Nanobody mutations at a helical face of a STAS domain-containing protein

The surface covered by this nanobody (VHH) was a mostly helical face of a STAS domain-containing protein from unclassified Acidobacteriota. Hydrophobic side chains lined it, with polar residues and short loops at its edges. All structures and effects on binding described here were predictions from modelled interfaces, not measurements.

Target sequence, possibly a single domain of the protein: MTNIGIKERRVEGVTILDADGQGRICLRFGASTVPLPKAVQSLLEEGQNHILLNLAGVTYIDADGLLELVSTWITLNENGGQIKVVHLTPKLRELMANTKVLTLFEVYENESQAVDSFGNCTFATAQ

Starting nanobody sequence: QVQLQESGGGLVQPGGSLRLSCAASGFLSSYPLLRWYRQAPGEEREFVAFIVPTFGLTNYADSVKGRFTISRDNGKNTLYLQMNSLKPEDTAVYFCVASNSRNRQSWGQGTQVTVSS

Modelled complex:
Amino acid sequence: MTNIGIKERRVEGVTILDADGQGRICLRFGASTVPLPKAVQSLLEEGQNHILLNLAGVTYIDADGLLELVSTWITLNENGGQIKVVHLTPKLRELMANTKVLTLFEVYENESQAVDSFGNCTFATAQ
Amino acid sequence: QVQLQESGGGLVQPGGSLRLSCAASGFLSSYPLLRWYRQAPGEEREFVAFIVPTFGLTNYADSVKGRFTISRDNGKNTLYLQMNSLKPEDTAVYFCVASNSRNRQSWGQGTQVTVSS
């Protein structure tokens, strides 16, 4: 069984989740295995509502992993957060497009661009 | 919190079809993610299918793709699983699951599907 691991970092008010691995997204934070939707729910509760998912290290996601992505998007979108994606490999992009999961996400090719995009709201620029 | 009850299970021969229903006692439309899971004896629960009704988004486990169809009846507050070309490997208790946007899940009690000659 292969799992996608997550490392967390912060850049300019954005929480970046660096994913690495293959298969299902059974995401780990520290020593525990926590599903990605639950992990981002905790981030929201801590006031982290701008999430950038870096998929550069992910070459394959199975059906359980796609469910985790969809659930994560729902959690953030319905509760005042945002999630965006950076570094989507061509094979993963095709998979997400074929399943229509890609339509949920803004995808960037560059981390700096993605981070800046959270501050480009038409009503207010992040301070 | 929604209460869920599955029905439509039973004994069927290989190659046969069944349609499972999941009736809700609350507002199923307040649940953005609806799923079917199954559990065979001695096995962990296995994902079968999901639907996100607002976006018309469906997906299936590889083992059932092309044979099973998940759907929702907007007027009847009911989730369905149409199961065609059934195989002995599909034998399991099938559960419907409704998830809200805060990751709270409501599970049904399950309905037994047995595929046997």
């Amino acid at each position: 069984m292969t799992n996608i691991g997550i490392k967390e970092r912060r850049v300019e008010g954005v929480t970046i989740l660096d994913a690495d691995g293959q298969g299902r997204i059974c995401l780990r934070f520290g020593a525990s295995t926590v599903p990605l939707p639950k992990a981002v729910q905790s981030l929201l509760e801590e006031g982290q509502n701008h999430i950038l998912l870096n998929l550069a290290g992910v070459t394959y996601i199975d059906a359980d992993g796609l469910l985790e992505l969809v659930s994560t998007w729902i959690t953030l979108n319905e509760n005042g957060g945002q999630i965006k994606v950076v570094h989507l490999t061509p094979k993963l992009r095709e998979l997400m497009a074929n399943t229509k999961v890609l339509t949920l996400f803004e995808v960037y090719e560059n981390e700096s661009q993605a981070v800046d995009s959270f501050g480009n709201c038409t009503f207010a620029t992040a301070q | 919190q929604v209460q869920l009850q599955e029905s439509g299970g039973g004994l069927v021969q290989p190659g046969g079809s069944l349609r499972l229903s999941c009736a809700a006692s609350g507002f199923l439309s307040s649940y953005p993610l609806l799923r079917w899971y199954r559990q065979a004896p001695g096995e962990e629960r296995e994902f079968v299918a999901f639907i996100v009704p607002t976006f018309g988004l469906t997906n299936y486990a590889d083992s059932v793709k092309g044979r099973f169809t998940i759907s929702r009846d907007n007027g009847k507050n009911t989730l369905y699983l149409q199961m065609n070309s059934l195989k002995p490997e599909d034998t399991a208790v099938y559960f419907c699951v409704a998830s809200n946007s805060r990751n709270r899940q409501s599970w049904g009690q399950g309905t037994q599907v047995t595929v046997s000659s």

Numbering runs sequentially along each chain and follows no antibody scheme. Every mutation was in the nanobody, and each trial was built on and compared with the best design so far, called the template.

Trial 1. In CDR3, p.Asn100Asp was predicted to diminish binding. Neither side chain made lasting contact with the target, but the binder's Asn103 lost its packing against target Pro37 and its hydrogen bond to target Gln41. The new negative charge may have disturbed the loop indirectly. The starting design remained the template.

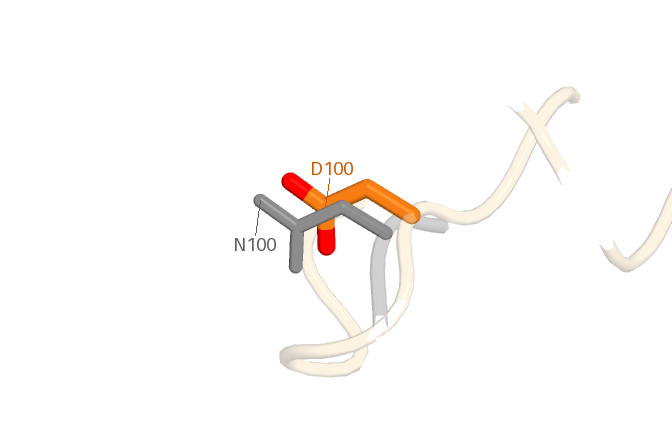
Close-up of p.Asn100Asp, with the old side chain gray and the new one orange; target residues are blue in the close-ups, though none is near enough to appear here. Only one of the repeated predictions is pictured each time, with dashes for its possible hydrogen bonds; the text counts only contacts that most of the models share.

Trial 2. The CDR2 mutation p.Phe55Tyr was computed to be favorable. Tyrosine kept the phenylalanine's contacts with target Trp73 and Leu104 and added a hydrogen bond to target Asn77. An aromatic ring with a polar tip plausibly suited this border between hydrophobic and polar surface. The variant became the template.

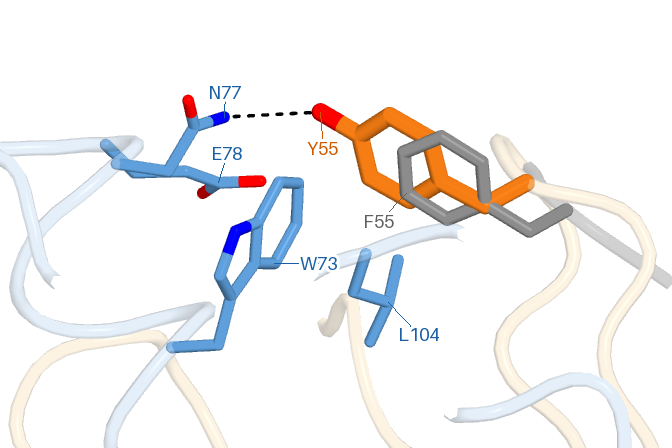
Close-up of p.Phe55Tyr with target Trp73, Asn77, Glu78 and Leu104.

Trial 3. Together, p.Leu57Arg/p.Gln105Leu were predicted to diminish binding. The nanobody adopted a different pose, in which CDR2 residue 57 left target Lys100 and Leu104 for target Leu67. Residue 105, in CDR3, had no stable contact in either form. A long, positive side chain may have fitted poorly near the target's lysine, but the two effects could not be separated. Neither mutation was kept.

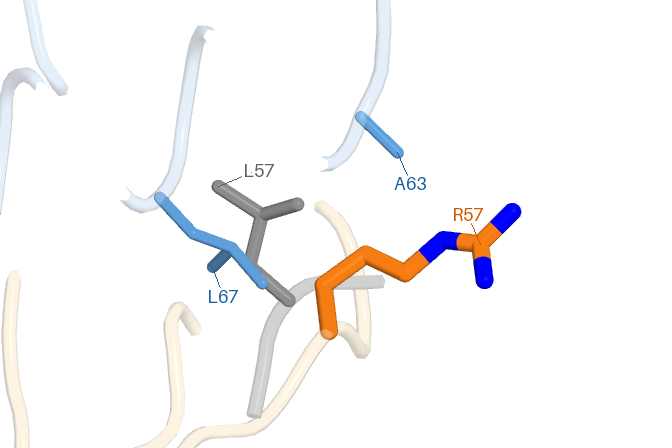
Close-up of p.Leu57Arg with target Ala63 and Leu67, the old binder laid onto the new pose.

Trial 4. For p.Asn103Gly in CDR3, the computed effect was strongly unfavorable. The asparagine had rested against target Pro37 and hydrogen-bonded to target Gln41 and Thr75, whereas glycine held none of these. The binder's Phe50 also lost contact with target Val70. Removing the side chain probably cost this template a polar anchor and may have loosened the loop, and Asn103 was retained.

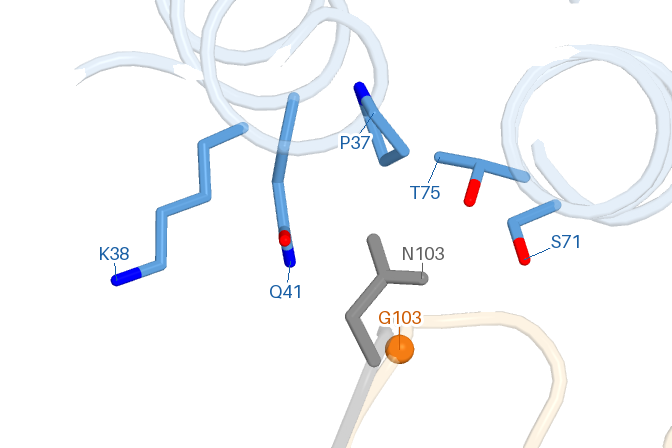
Close-up of p.Asn103Gly with target Pro37, Lys38, Gln41, Ser71 and Thr75.

Trial 5. The CDR2 mutation p.Asn59Val was predicted to boost binding. Asparagine had lain against target Thr99, while valine lightly brushed target Ala63, Leu66, Thr99 and Val101. The binder's Phe50 gained contact with target Leu66. A compact nonpolar side chain probably matched this largely hydrophobic patch better than an amide. The variant became the template despite losing the hydrogen bond from binder Tyr55 to target Asn77.

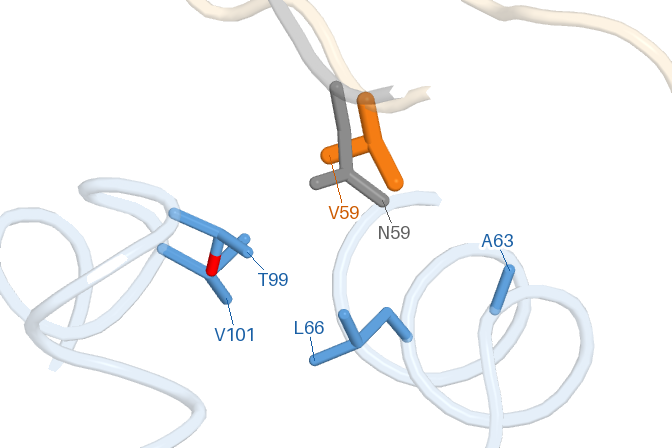
Close-up of p.Asn59Val with target Ala63, Leu66, Thr99 and Val101.

Trial 6. At the same position, p.Val59Leu left predicted binding about unchanged. The longer leucine sat more firmly against target Ala63, Leu66 and Thr99. However, binder Phe50 lost target Leu66, and binder Leu57 lost target Leu104. The gain at one position seemed to be offset at its neighbors, and the template kept Val59.

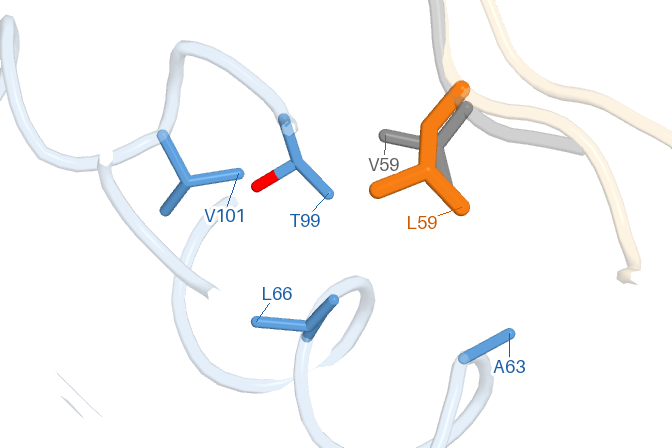
Close-up of p.Val59Leu with target Ala63, Leu66, Thr99 and Val101.

Trial 7. The pair p.Leu57Ala/p.Ser101Gly was computed to be favorable. In CDR2, Ala57 kept target Lys100 and exchanged target Leu104 for Val101, while binder Thr58 formed a backbone-to-backbone hydrogen bond with target Thr99. In CDR3, serine had touched target Glu78 and hydrogen-bonded to target Asn79, and glycine now bonded to both through its backbone. Binder Leu33 also reached target Ile74, although binder Arg102 and Asn103 lost hydrogen bonds to target Gln41, Pro37 and Thr75. Smaller side chains may have let both loops settle closer, but neither mutation could be credited alone. Both entered the template.

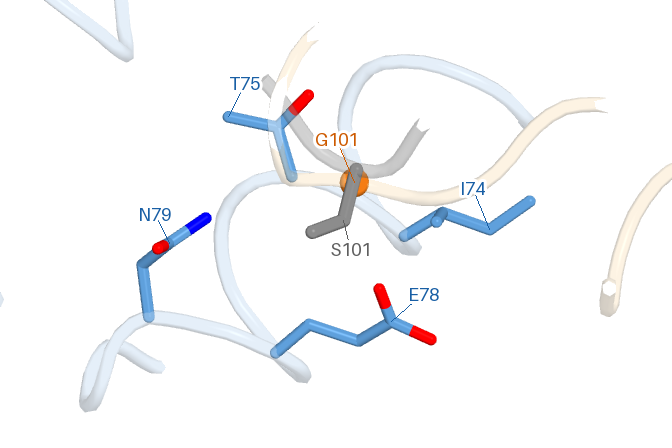
Close-up of p.Ser101Gly with target Ile74, Thr75, Glu78 and Asn79.

Trial 8. In CDR2, p.Tyr55Met was predicted to diminish binding. Methionine preserved the tyrosine's contacts with target Thr103 and Leu104 but not the one with target Trp73. A flexible chain was probably a poorer partner for the tryptophan than a flat ring. Tyr55 stayed.

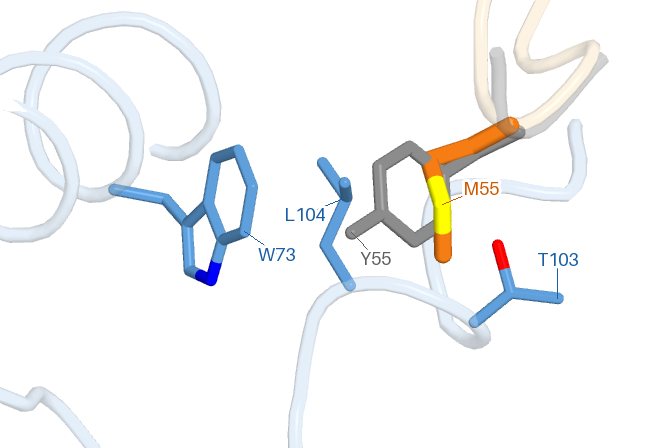
Close-up of p.Tyr55Met with target Trp73, Thr103 and Leu104.

Trial 9. Tried on the current template, p.Val59Leu was computed to be strongly unfavorable. Valine had by now nestled against target Ala63, Leu66 and Thr99, whereas leucine met target Leu67 in a different pose. The same mutation had been neutral in trial 6, which suggested that the fit reached in trial 7 left less room for a longer side chain. The template was unchanged.

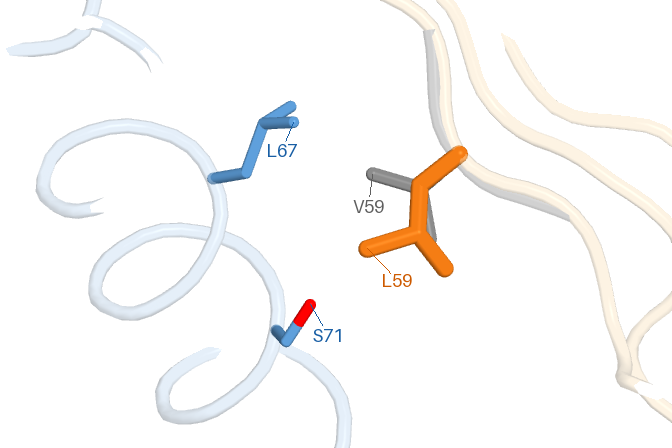
Close-up of p.Val59Leu with target Leu67 and Ser71, the old binder laid onto the new pose.

Trial 10. The CDR1 mutation p.Leu33Lys was predicted to diminish binding sharply. Leucine had contacted target Leu67 and Ile74, and the lysine variant could not be placed reliably on the target. Burying a charge against these hydrophobic residues would probably be costly, though no dependable structure showed this. Leu33 was retained.

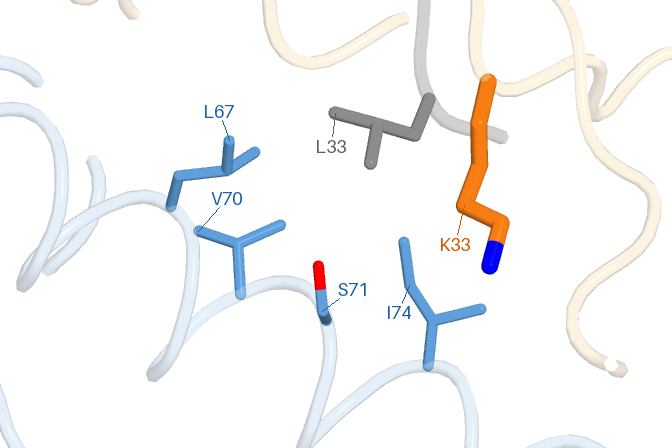
Close-up of p.Leu33Lys with target Leu67, Val70, Ser71 and Ile74, the variant laid onto the earlier design's pose.

Trial 11. In CDR3, p.Gly101Asn was computed to be unfavorable. Asparagine leaned against target Glu78, but the glycine's backbone hydrogen bonds to target Glu78 and Asn79 disappeared. Binder Val52 gained contact with target Val70, and binder Asn103 bonded to target Ser71 and Thr75, evidently without making up the loss. The added side chain may have held the backbone away from the target. Gly101 stayed.

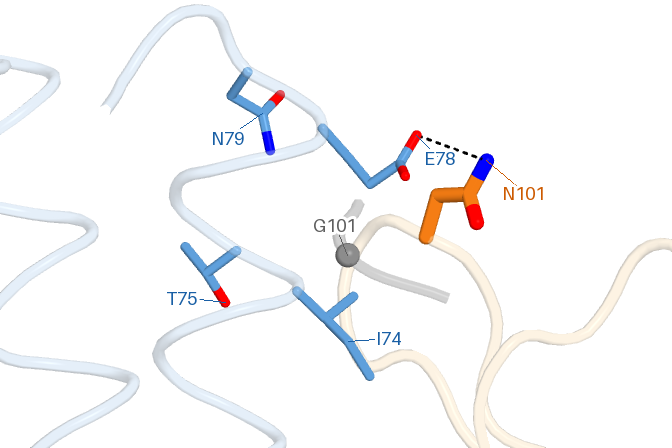
Close-up of p.Gly101Asn with target Ile74, Thr75, Glu78 and Asn79.

Trial 12. The CDR3 pair p.Asn100Asp/p.Asn103Lys made little difference to predicted binding. Asn100 had only grazed target Ile74 and Glu78, and aspartate put a negative charge close to that glutamate. Asn103 had no persistent contact in this template, while lysine lay against target Gln41 and formed a salt bridge with target Glu45. Repulsion and attraction may have cancelled. Neither mutation was carried forward.

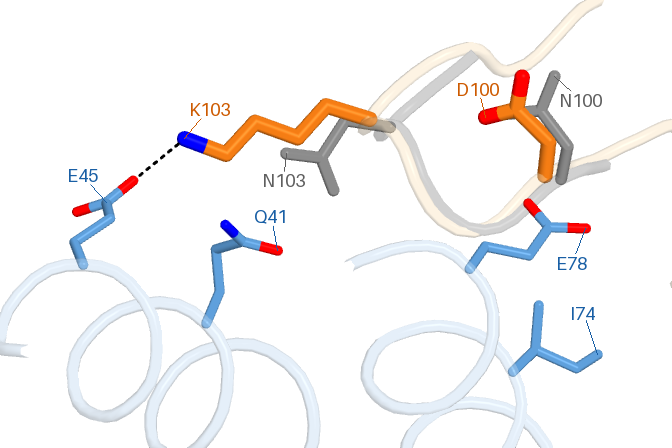
Close-up of p.Asn100Asp/p.Asn103Lys with target Gln41, Glu45, Ile74 and Glu78.

Trial 13. Combining p.Leu33Phe/p.Thr58Tyr, in CDR1 and CDR2, was computed to be highly unfavorable. The template had used Leu33 against target Leu67 and Ile74, and the Thr58 backbone against target Thr99. The variant yielded no trustworthy binding arrangement. Either bulky ring might have crowded the interface, so the loss could not be assigned to one of them. Both were discarded.

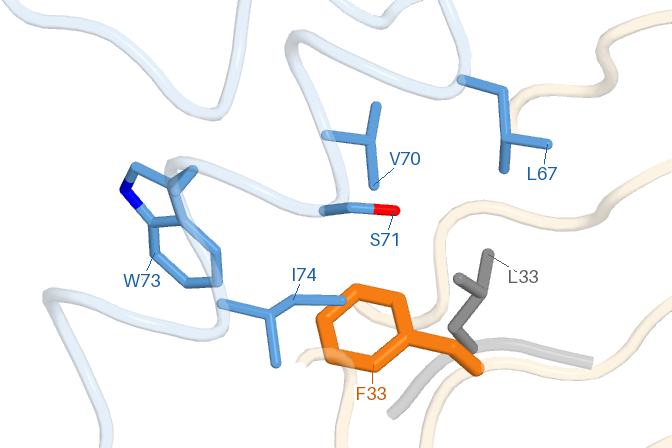
Close-up of p.Leu33Phe with target Leu67, Val70, Ser71, Trp73 and Ile74, the variant laid onto the earlier design's pose.

Trial 14. In CDR2, p.Phe50Leu was predicted to diminish binding greatly. The phenylalanine had spanned target Leu66, Leu67 and Val70, and with leucine the position of the nanobody became uncertain. Since both residues are hydrophobic, the size and flat shape of the ring probably mattered. The template kept Phe50.

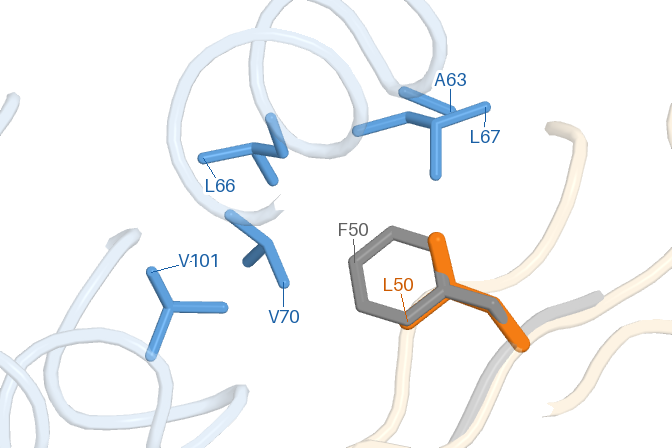
Close-up of p.Phe50Leu with target Ala63, Leu66, Leu67, Val70 and Val101, the variant laid onto the earlier design's pose.

Trial 15. For p.Thr58Pro in CDR2, the computed effect was strongly unfavorable. The backbone hydrogen bond to target Thr99 vanished, binder Tyr55 lost target Trp73 and Leu104, and binder Ala57 lost target Val101. In exchange, binder Pro53 met target Val70 and Ile74, and binder Arg102 bonded to target Asn79. Proline lacks a backbone NH and restricts the chain, so it probably reshaped this whole stretch of CDR2. Thr58 was retained.

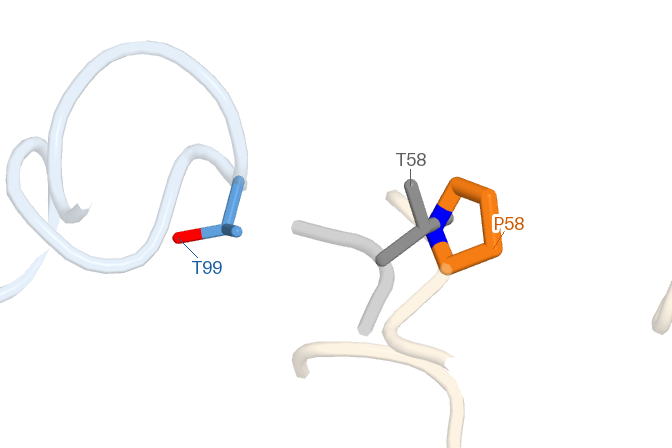
Close-up of p.Thr58Pro with target Thr99.

Trial 16. The CDR3 mutation p.Gly101Ile was predicted to diminish binding. Like asparagine in trial 11, isoleucine touched target Glu78 but gave up the backbone hydrogen bonds to target Glu78 and Asn79. Binder Val52 again reached target Val70, and binder Asn103 bonded to target Thr75. Similar results from a polar and a nonpolar residue pointed to bulk or backbone flexibility as the cause. The template was unchanged.

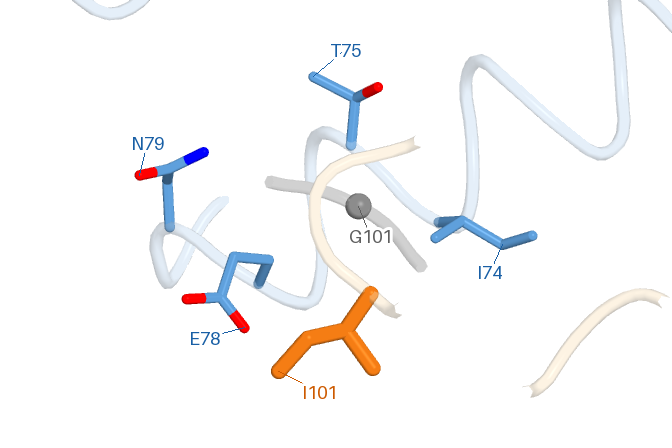
Close-up of p.Gly101Ile with target Ile74, Thr75, Glu78 and Asn79.

Trial 17. Together, p.Thr58Asn/p.Arg102Leu were computed to be unfavorable. In CDR2, Asn58 preserved the backbone bond to target Thr99. In CDR3, arginine had hydrogen-bonded to the backbone of target Glu78, whereas leucine found no lasting partner. Losing that bond and a positive charge near the glutamate was a plausible cause, although a contribution from Asn58 could not be excluded. Neither mutation was kept.

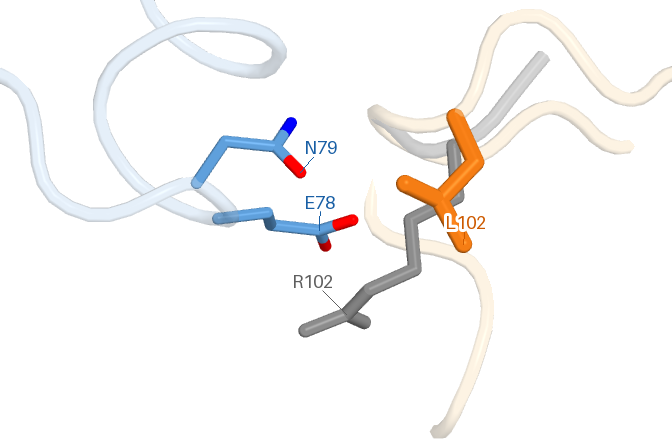
Close-up of p.Arg102Leu with target Glu78 and Asn79.

Trial 18. With p.Arg35Trp/p.Tyr55Ile, in CDR1 and CDR2, predicted binding stayed about the same. Tryptophan contacted target Leu67 as arginine had, while isoleucine kept target Leu104 but lost target Trp73 and Thr103. Binder Leu33 gained target Val70 and Ser71, and framework Phe47 gained target Asp64. Meanwhile, binder Ala57 lost target Val101, and the backbone bonds from binder Thr58 to target Thr99 and from binder Gly101 to target Glu78 were lost. New packing may have balanced these losses, with each mutation's share unresolved. The template stayed as it was.

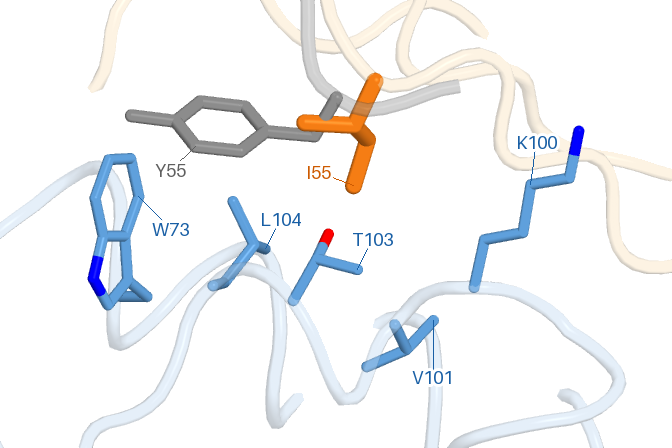
Close-up of p.Tyr55Ile with target Trp73, Lys100, Val101, Thr103 and Leu104.

The best design overall was the template from trial 7, carrying p.Phe55Tyr/p.Leu57Ala/p.Asn59Val/p.Ser101Gly. It was predicted to bind far better than the starting design, and its interface was modelled with confidence.

Final nanobody sequence: QVQLQESGGGLVQPGGSLRLSCAASGFLSSYPLLRWYRQAPGEEREFVAFIVPTYGATVYADSVKGRFTISRDNGKNTLYLQMNSLKPEDTAVYFCVASNGRNRQSWGQGTQVTVSS

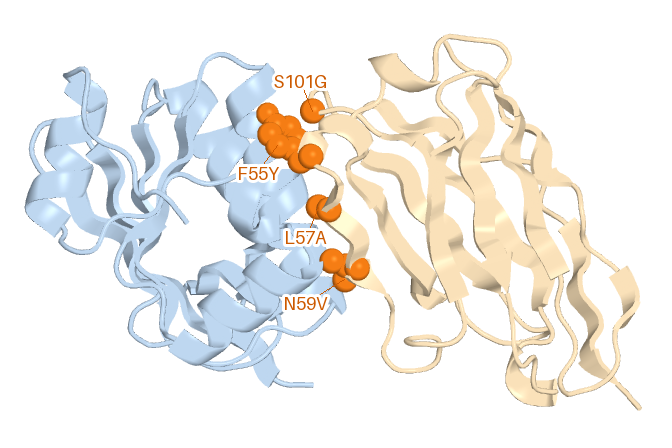
The whole final complex, with the target pale blue, the binder pale orange and the side chains that differ from the start shown as orange spheres.

The predictions favored closely fitted hydrophobic side chains over target Leu66, Leu67, Val70 and Ile74. These were chiefly the binder's aromatic Phe50 and aliphatic Leu33, with Pro32, Arg35 and Phe47 contributing nearby contacts. In CDR2, they favored tyrosine at 55 against target Trp73, Thr103 and Leu104, and a compact valine at 59 against target Ala63, Leu66 and Thr99. Alanine at 57 and glycine at 101 were favored as a pair, alongside backbone hydrogen bonds from binder residue 58 to target Thr99 and from binder residue 101 to target Glu78 and Asn79. Binder Arg102 added a hydrogen bond at that polar edge.

On the binder, the predictions argued against lysine at 33, leucine in place of the ring at 50, methionine at 55, proline at 58 and larger side chains at 101. Aspartate at 100 and glycine at 103 were also disfavored when tried alone on early templates. Leucine at 59 went from neutral to strongly unfavorable as the template changed, so the predictions supported choosing side-chain size together with the rest of the interface.